# Fitting a nanobody to a CesT family chaperone

A binder at this site has to cover greasy side chains without stranding the charged and polar groups among them. The target is a CesT family type III secretion system chaperone from Pseudomonas entomophila.

Target sequence: MKSVFYSEVLRLHEHVGLSYEGSARDLDFAISVDGKFSVRLTECPTDYLVMSSVLSEVRADLALSLMRLNLVDEVASQYVFAVTSAGERLVIWRRMSEEDLKHHSLRDVFDEFADKCDAVLVGLNAPCC

Starting nanobody: QVQLQESGGGLVQPGGSLRLSCAASGTLARLLLLGWYRQAPGKERELVASILGDSHTNYAESVEGRFTISRDNVKNTLYLQMNSLKPEDTAMYYCRDLLWGSWGQGTQVTVSS

Modelled complex:
């Protein structure tokens, strides 16, 4: 079961031209995307892989609007929009089970996630880096 | 889930105005980041205007001051008001949910002298 995550992490690194040199257990790493943002992947104790990115600062009124995307009735969305506790920066994250990875490769999920992060940065009009 | 359909294009003289509409098949208020793109013949699609939430708008430099993006969540419609139109504004125009949307058929705007 946990070997599926490790195998997919290896394939993801190969896909982006990197080598994964971390532990096969307790996966925790980040990949920089075009110098614009980093995508972090963390293995959770409840058998999920969590993909997250801390993006730009966000105004309080806009953060409240973003919370509307977290409604449970948004069936098509696997994405959670949040803010950091320390700095009021926008965070986007999602999780994947082993069952999810039977139907979607981690590299495809990563590419989609990165595209969403980029789209949000465009909408916030945030400078790169 | 939400599908968007463009309309309101047409032929207009330089200096004229058009308002493009983008009708949503679902609840537009659930779409956080919306935008208008355009594609002129032989060129890549470019983002013309975007709206994040209800009022956070951004525009391409070439249209700033002339175009206005807006949304009406009651009518489930996104708009692009285009004023002071120029021949270089001639393109196929597309509305899109930048996060989850796909490309539609678009609506043609032709500005000719």

Every structure and outcome here is computed, and none has been checked by experiment. Numbering is sequential along each chain, not by an antibody scheme. Each variant changes nanobody residues in the current lead, initially the starting design.

## Arg30Ser/Leu33Val/Leu98Ala

Q: In CDR1, Arg30 forms salt bridges with target Asp73 and Glu74, and Leu33 rests against target Ala119 and Gly123. Leu98 in CDR3 grazes that alanine. What if all three shrink?

A: Predicted affinity decreases sharply, and no reliable pose emerges. Lost charge pairing and nonpolar surface may both contribute.

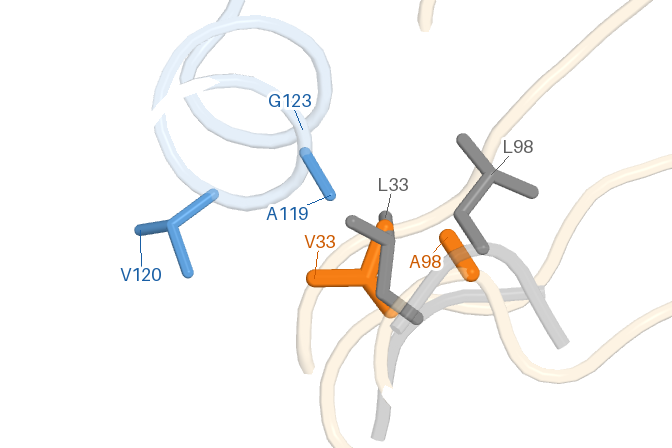
Leu33Val and Leu98Ala near target Ala119, Val120 and Gly123, with old side chains gray, new ones orange and target residues blue. Dashes in these pictures mark polar contacts in a single prediction; a bond that most other predictions lack is treated as absent in the text.

## Arg30Leu/Leu33Asn/Leu52Ser

Q: Leu52 in CDR2 lies against target Leu62, Gly123 and Leu124. What if it and Leu33 turn polar, while the salt-bridging Arg30 becomes leucine?

A: The variant is a far poorer predicted binder, with no dependable placement. Polar groups probably suit these nonpolar contacts badly, and leucine cannot pair with an acid.

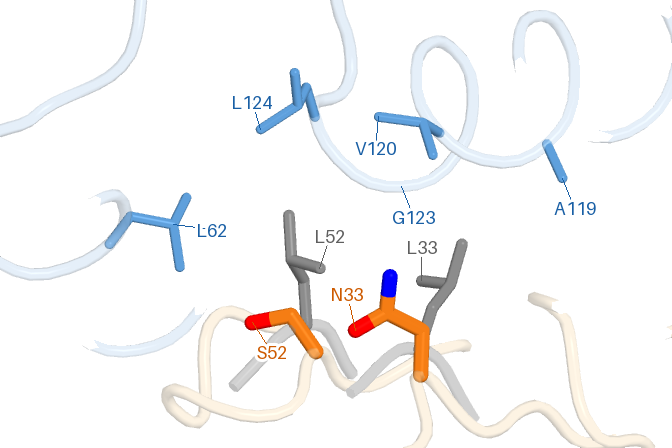
Leu52Ser and Leu33Asn, laid onto the lead's pose, near target Leu62, Ala119, Gly123 and Leu124.

## Leu32Ile/Leu33Asp/Leu99Ile

Q: Leu32 touches target Ser65, Leu66 and Leu69, and Leu99 meets target Leu69 and Lys116. What if both become isoleucine and Leu33 becomes aspartate?

A: This scores far below the current lead, and its pose is uncertain. Burying a charge beside target Ala119 could be costly, as could isoleucine's branching near the backbone.

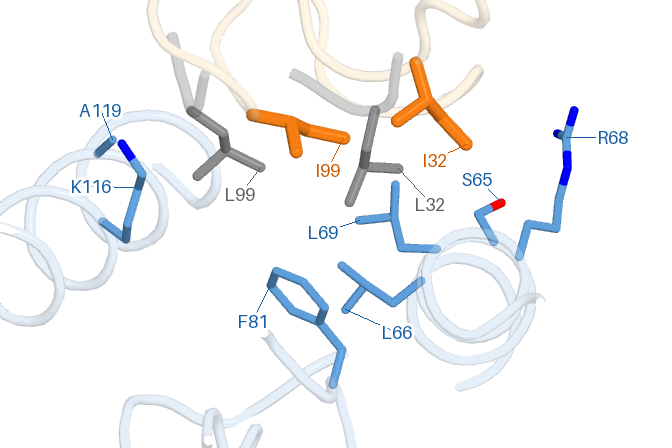
Leu99Ile and Leu32Ile, laid onto the lead's pose, near target Ser65, Leu66, Leu69 and Lys116.

## Leu52Val/Asn58Ser/Trp100Leu

Q: Asn58 hydrogen-bonds to target Asn125 and the Gly123 backbone, while Trp100 leans on target Tyr79 and Lys116. What does shortening both, along with Leu52, do?

A: The variant is predicted to bind more weakly. Its placement is unclear, but the shorter side chains may fail to reach their partners.

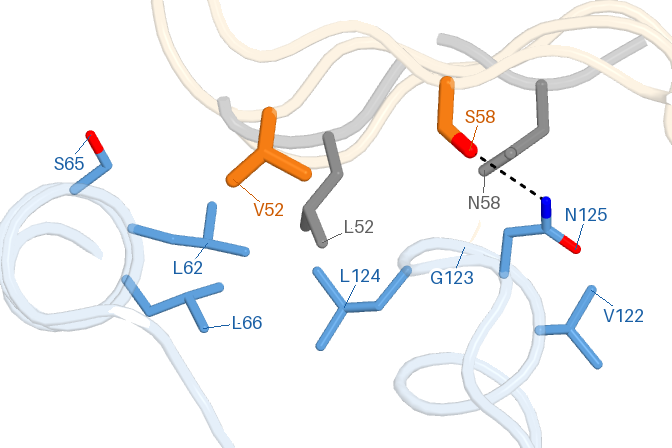
Leu52Val and Asn58Ser near target Leu62, Gly123, Leu124 and Asn125.

## Leu33Ser/Leu52Ser/Leu99Ile

Q: Leu33 and Leu52 both cover target Gly123. What if they become serines, with isoleucine replacing Leu99 beside target Lys116?

A: Predicted affinity decreases greatly, leaving no credible pose. The serines probably give up too much hydrophobic surface, though their effect is not isolated.

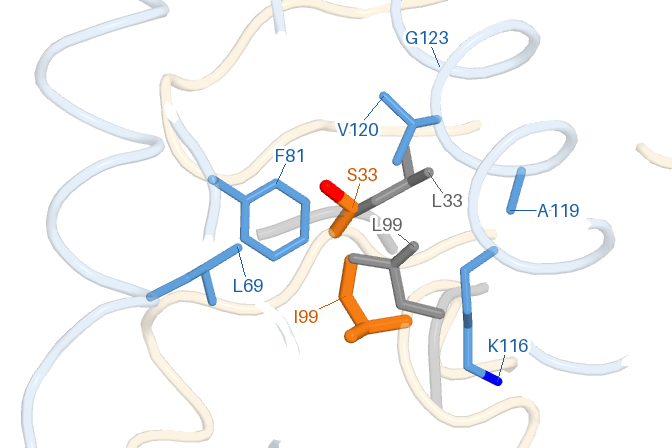
Leu99Ile and Leu33Ser, laid onto the lead's pose, near target Leu69, Lys116, Ala119 and Gly123.

## Asp54Glu

Q: Asp54 in CDR2 has no lasting contact with the target. What does an extra methylene do?

A: It gives a better predicted binder, which becomes the current lead. Glu54 forms a salt bridge with target Arg68, probably because the longer chain reaches it in this pose. The nanobody's Leu52 loses contact with target Leu62.

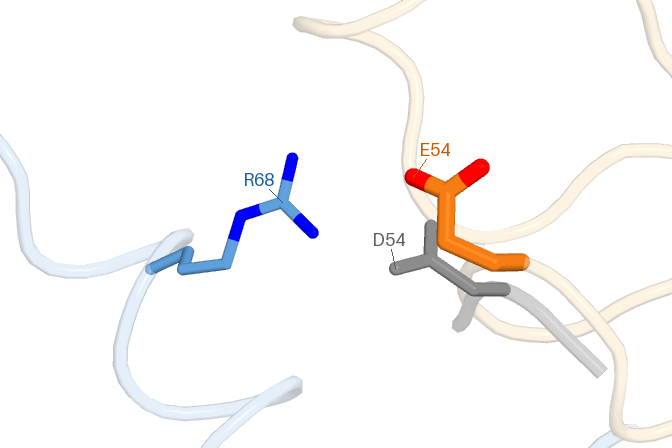
Asp54Glu beside target Arg68.

## Leu32Ile/His56Met/Leu99Met

Q: His56 touches target Leu62 and hydrogen-bonds to the target backbone at Gly123 and Leu124. What if it becomes methionine, while Leu32 and Leu99, both against target Leu69, change shape?

A: The variant scores far below the lead and cannot be placed reliably. Methionine cannot reproduce histidine's hydrogen bonds, which may be part of the cause.

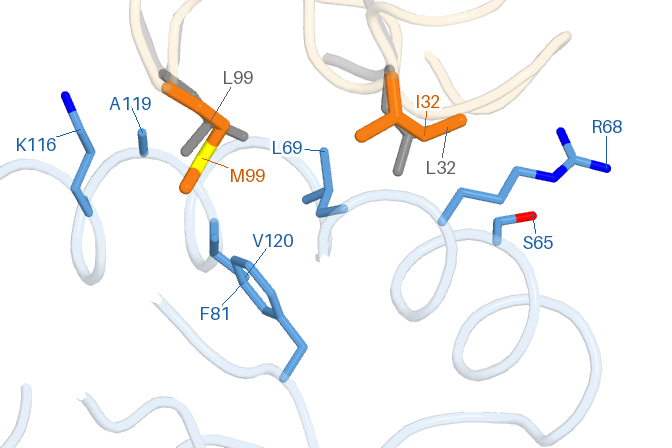
Leu99Met and Leu32Ile near target Ser65, Leu69, Phe81 and Lys116.

## Arg30Tyr/His56Tyr/Asn58Ser

Q: Arg30 pairs with target Asp73, while His56 and Asn58 hydrogen-bond to the target backbone around Gly123. How do two tyrosines and a serine compare?

A: Predicted affinity decreases. Tyr30 lies against target Arg68 and Val72. Tyr56 contacts target Arg59, Leu62 and Leu124 and bonds to that arginine's backbone, while Ser58 has no stable partner. The new packing apparently fails to repay the lost salt bridge and hydrogen bonds.

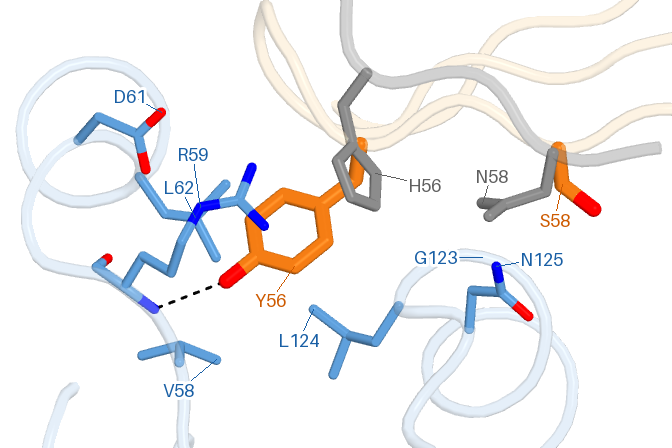
His56Tyr and Asn58Ser near target Arg59, Leu62, Leu124 and Asn125.

## Ser50Thr

Q: Ser50 in CDR2 only brushes target Val122 and Gly123. What does an added methyl group do?

A: The variant scores about level with the lead and is not carried forward. Thr50 brushes the same residues, suggesting that the methyl buries little surface.

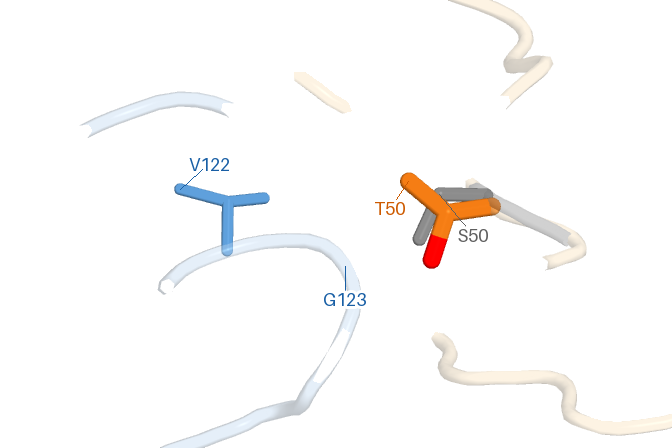
Ser50Thr beside target Val122 and Gly123.

## Leu52Ile/Asn58Asp/Trp100Asp

Q: Leu52 touches target Leu124, Asn58 bonds to target Gly123 and Asn125, and Trp100 covers target Val75, Ala76, Tyr79 and Lys116. What if isoleucine and two aspartates replace them?

A: The result is predicted to bind much more weakly, with no settled pose. Aspartate lacks both asparagine's hydrogen-bond donor and tryptophan's broad ring, and either loss could matter.

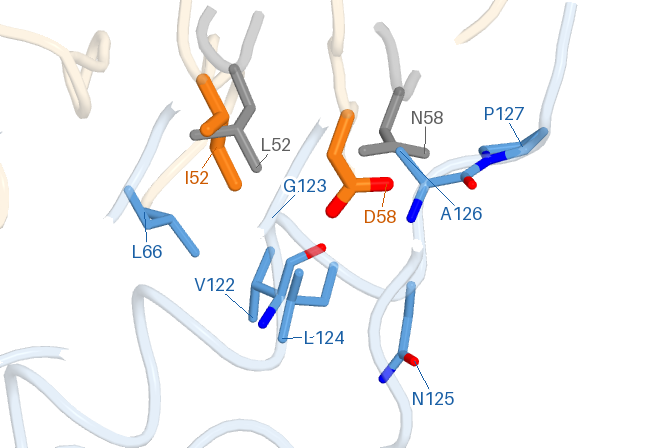
Asn58Asp and Leu52Ile near target Gly123, Leu124 and Asn125.

## Leu32Ala/Leu33Val/Leu99Phe

Q: Leu32 and Leu99 share target Leu69, and Leu33 covers target Ala119 and Gly123. What if the two CDR1 leucines shrink while position 99 turns aromatic?

A: Predicted affinity increases, and this becomes the current lead. The nanobody shifts, and Phe99 nestles among target Tyr79, Phe81, Ile92, Lys116 and Val120, keeping its backbone hydrogen bond to that lysine. Val33 meets target Val120, and Ala32 skims target Leu69 and Phe81. The smaller residues may let the ring settle into this hydrophobic pocket, but no change can be credited alone.

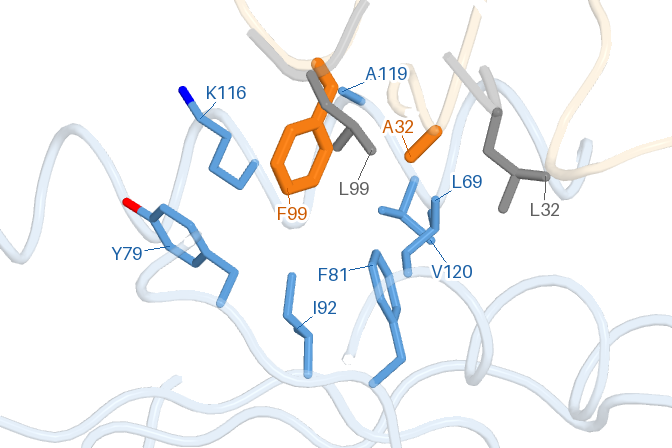
Leu99Phe and Leu32Ala near target Leu69, Tyr79, Phe81, Ile92 and Val120.

## Ser50Asn/Gly53Ala/Phe99Pro

Q: Ser50 lightly touches target Val122 and Gly123, and Gly53 skims target Ser65 and Leu66. What if both grow and the pocket-filling Phe99 becomes proline?

A: This is a much poorer predicted binder, without a trustworthy pose. Proline has neither an aromatic ring nor a backbone NH, so it probably empties the pocket and may break the bond to target Lys116.

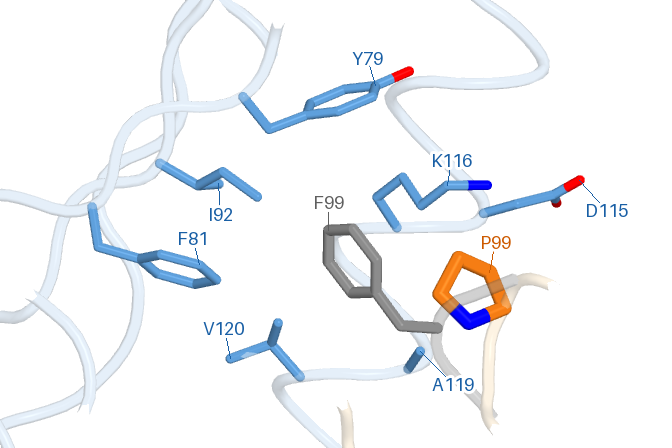
Phe99Pro, laid onto the lead's pose, near target Tyr79, Phe81, Ile92 and Lys116.

## Ser50Thr/Glu54Asp/Leu98Ile

Q: Glu54 pairs with target Arg68, and Leu98 rests on target Val122, which Ser50 grazes. What do three conservative changes do here?

A: The variant is predicted to bind more tightly and becomes the current lead. Ile98 contacts target Ala119 as well as Val122, while Thr50 remains peripheral. Asp54 touches target Ser65 and keeps the salt bridge, so the earlier shift in pose may have made glutamate's reach unnecessary.

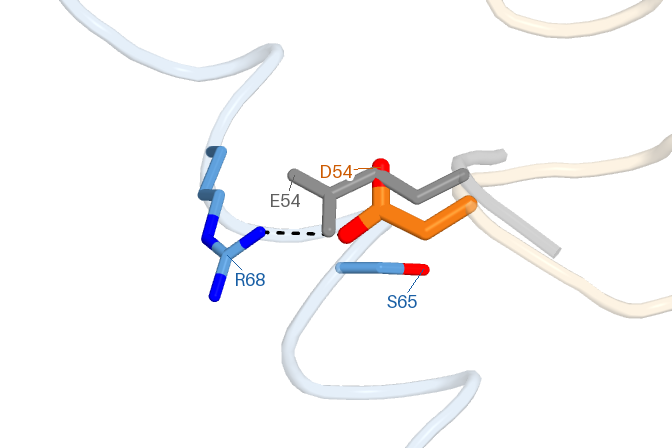
Glu54Asp beside target Ser65 and Arg68.

## Ile98Trp

Q: Ile98 sits against target Ala119 and Val122. What happens with tryptophan there?

A: Predicted affinity decreases steeply from this change alone. No clear pose results, and the ring is probably too bulky to lie against the target helix.

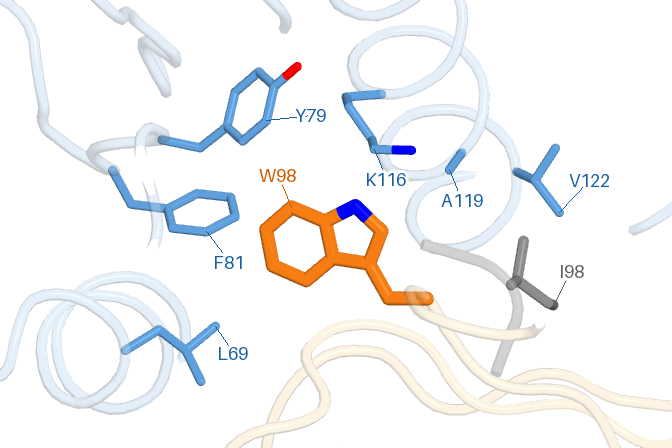
Ile98Trp, laid onto the lead's pose, near target Lys116, Ala119 and Val122.

## Ala29Phe/Gly53Tyr/Phe99Tyr

Q: Ala29 grazes target Leu69, Gly53 skims target Leu62, Ser65 and Leu66, and Phe99 occupies the pocket. What if the first two gain rings and the third a hydroxyl?

A: The variant scores far below the lead, with its placement unresolved. The new rings may crowd the interface, and a buried hydroxyl may lack a partner.

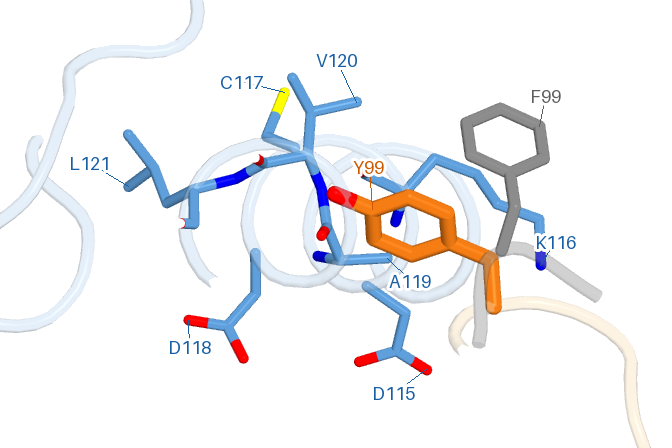
Phe99Tyr, laid onto the lead's pose, near target Lys116, Ala119 and Val120.

## Ala32Leu/Thr50Ser/Ile98Ala

Q: Ala32 now rests on target Phe81, Thr50 brushes target Val122, and Ile98 covers target Ala119 and Val122. What if the first two revert and the third becomes alanine?

A: The variant is predicted to bind far more weakly and has no convincing pose. Leucine at 32, tolerated earlier, may compete for room with the nanobody's Phe99, while Ala98 probably gives up helix contact.

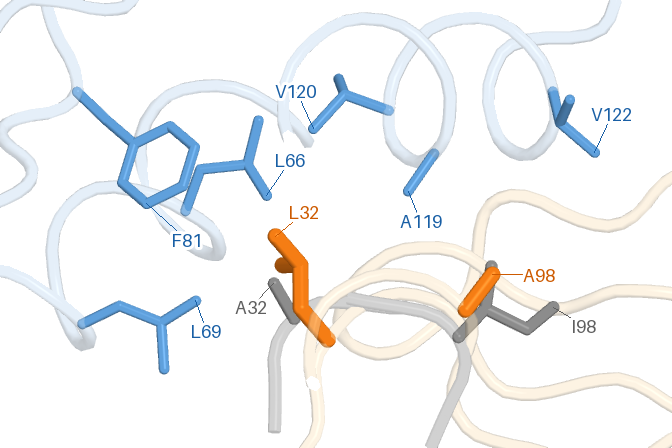
Ala32Leu and Ile98Ala near target Leu69, Phe81, Ala119 and Val122.

## What the target wants

The best design comes from the Ser50Thr/Glu54Asp/Leu98Ile variant. It differs from the start by Leu32Ala/Leu33Val/Ser50Thr/Leu98Ile/Leu99Phe and is a far better predicted binder, though confidence in its modelled interface is moderate.

Final sequence: QVQLQESGGGLVQPGGSLRLSCAASGTLARLAVLGWYRQAPGKERELVATILGDSHTNYAESVEGRFTISRDNVKNTLYLQMNSLKPEDTAMYYCRDIFWGSWGQGTQVTVSS

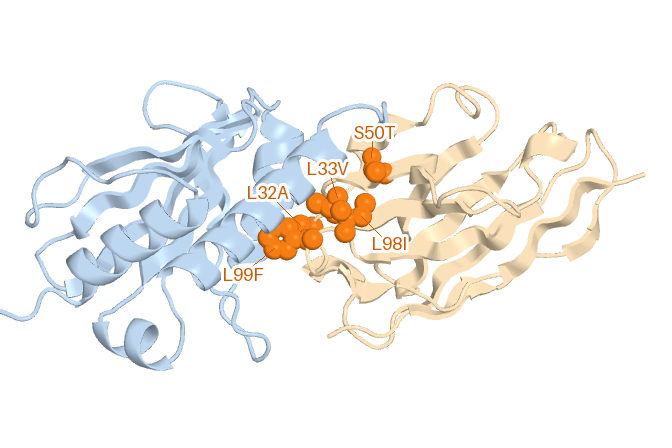
The final complex, with the target pale blue, the nanobody pale orange and side chains that differ from the start as orange spheres.

The predictions favor a closely fitted hydrophobic center on the nanobody: phenylalanine at 99 in the pocket by target Phe81, accompanied by small Ala32 and Val33. Around it they favor a medium aliphatic side chain at 98, Leu52 against the target's helical leucines, and Trp100 over target Tyr79 and Lys116.

At the edges, they favor Arg30 paired with target Asp73, an acid at 54 that reaches target Arg68, and His56 and Asn58 bonding to the target backbone around Leu124.

They argue against tryptophan at 98. Less certainly, since these changes come in groups, they disfavor polar residues at 33 and 52, added bulk at 53, alanine at 98, proline or tyrosine at 99, and aspartate at 58 or 100.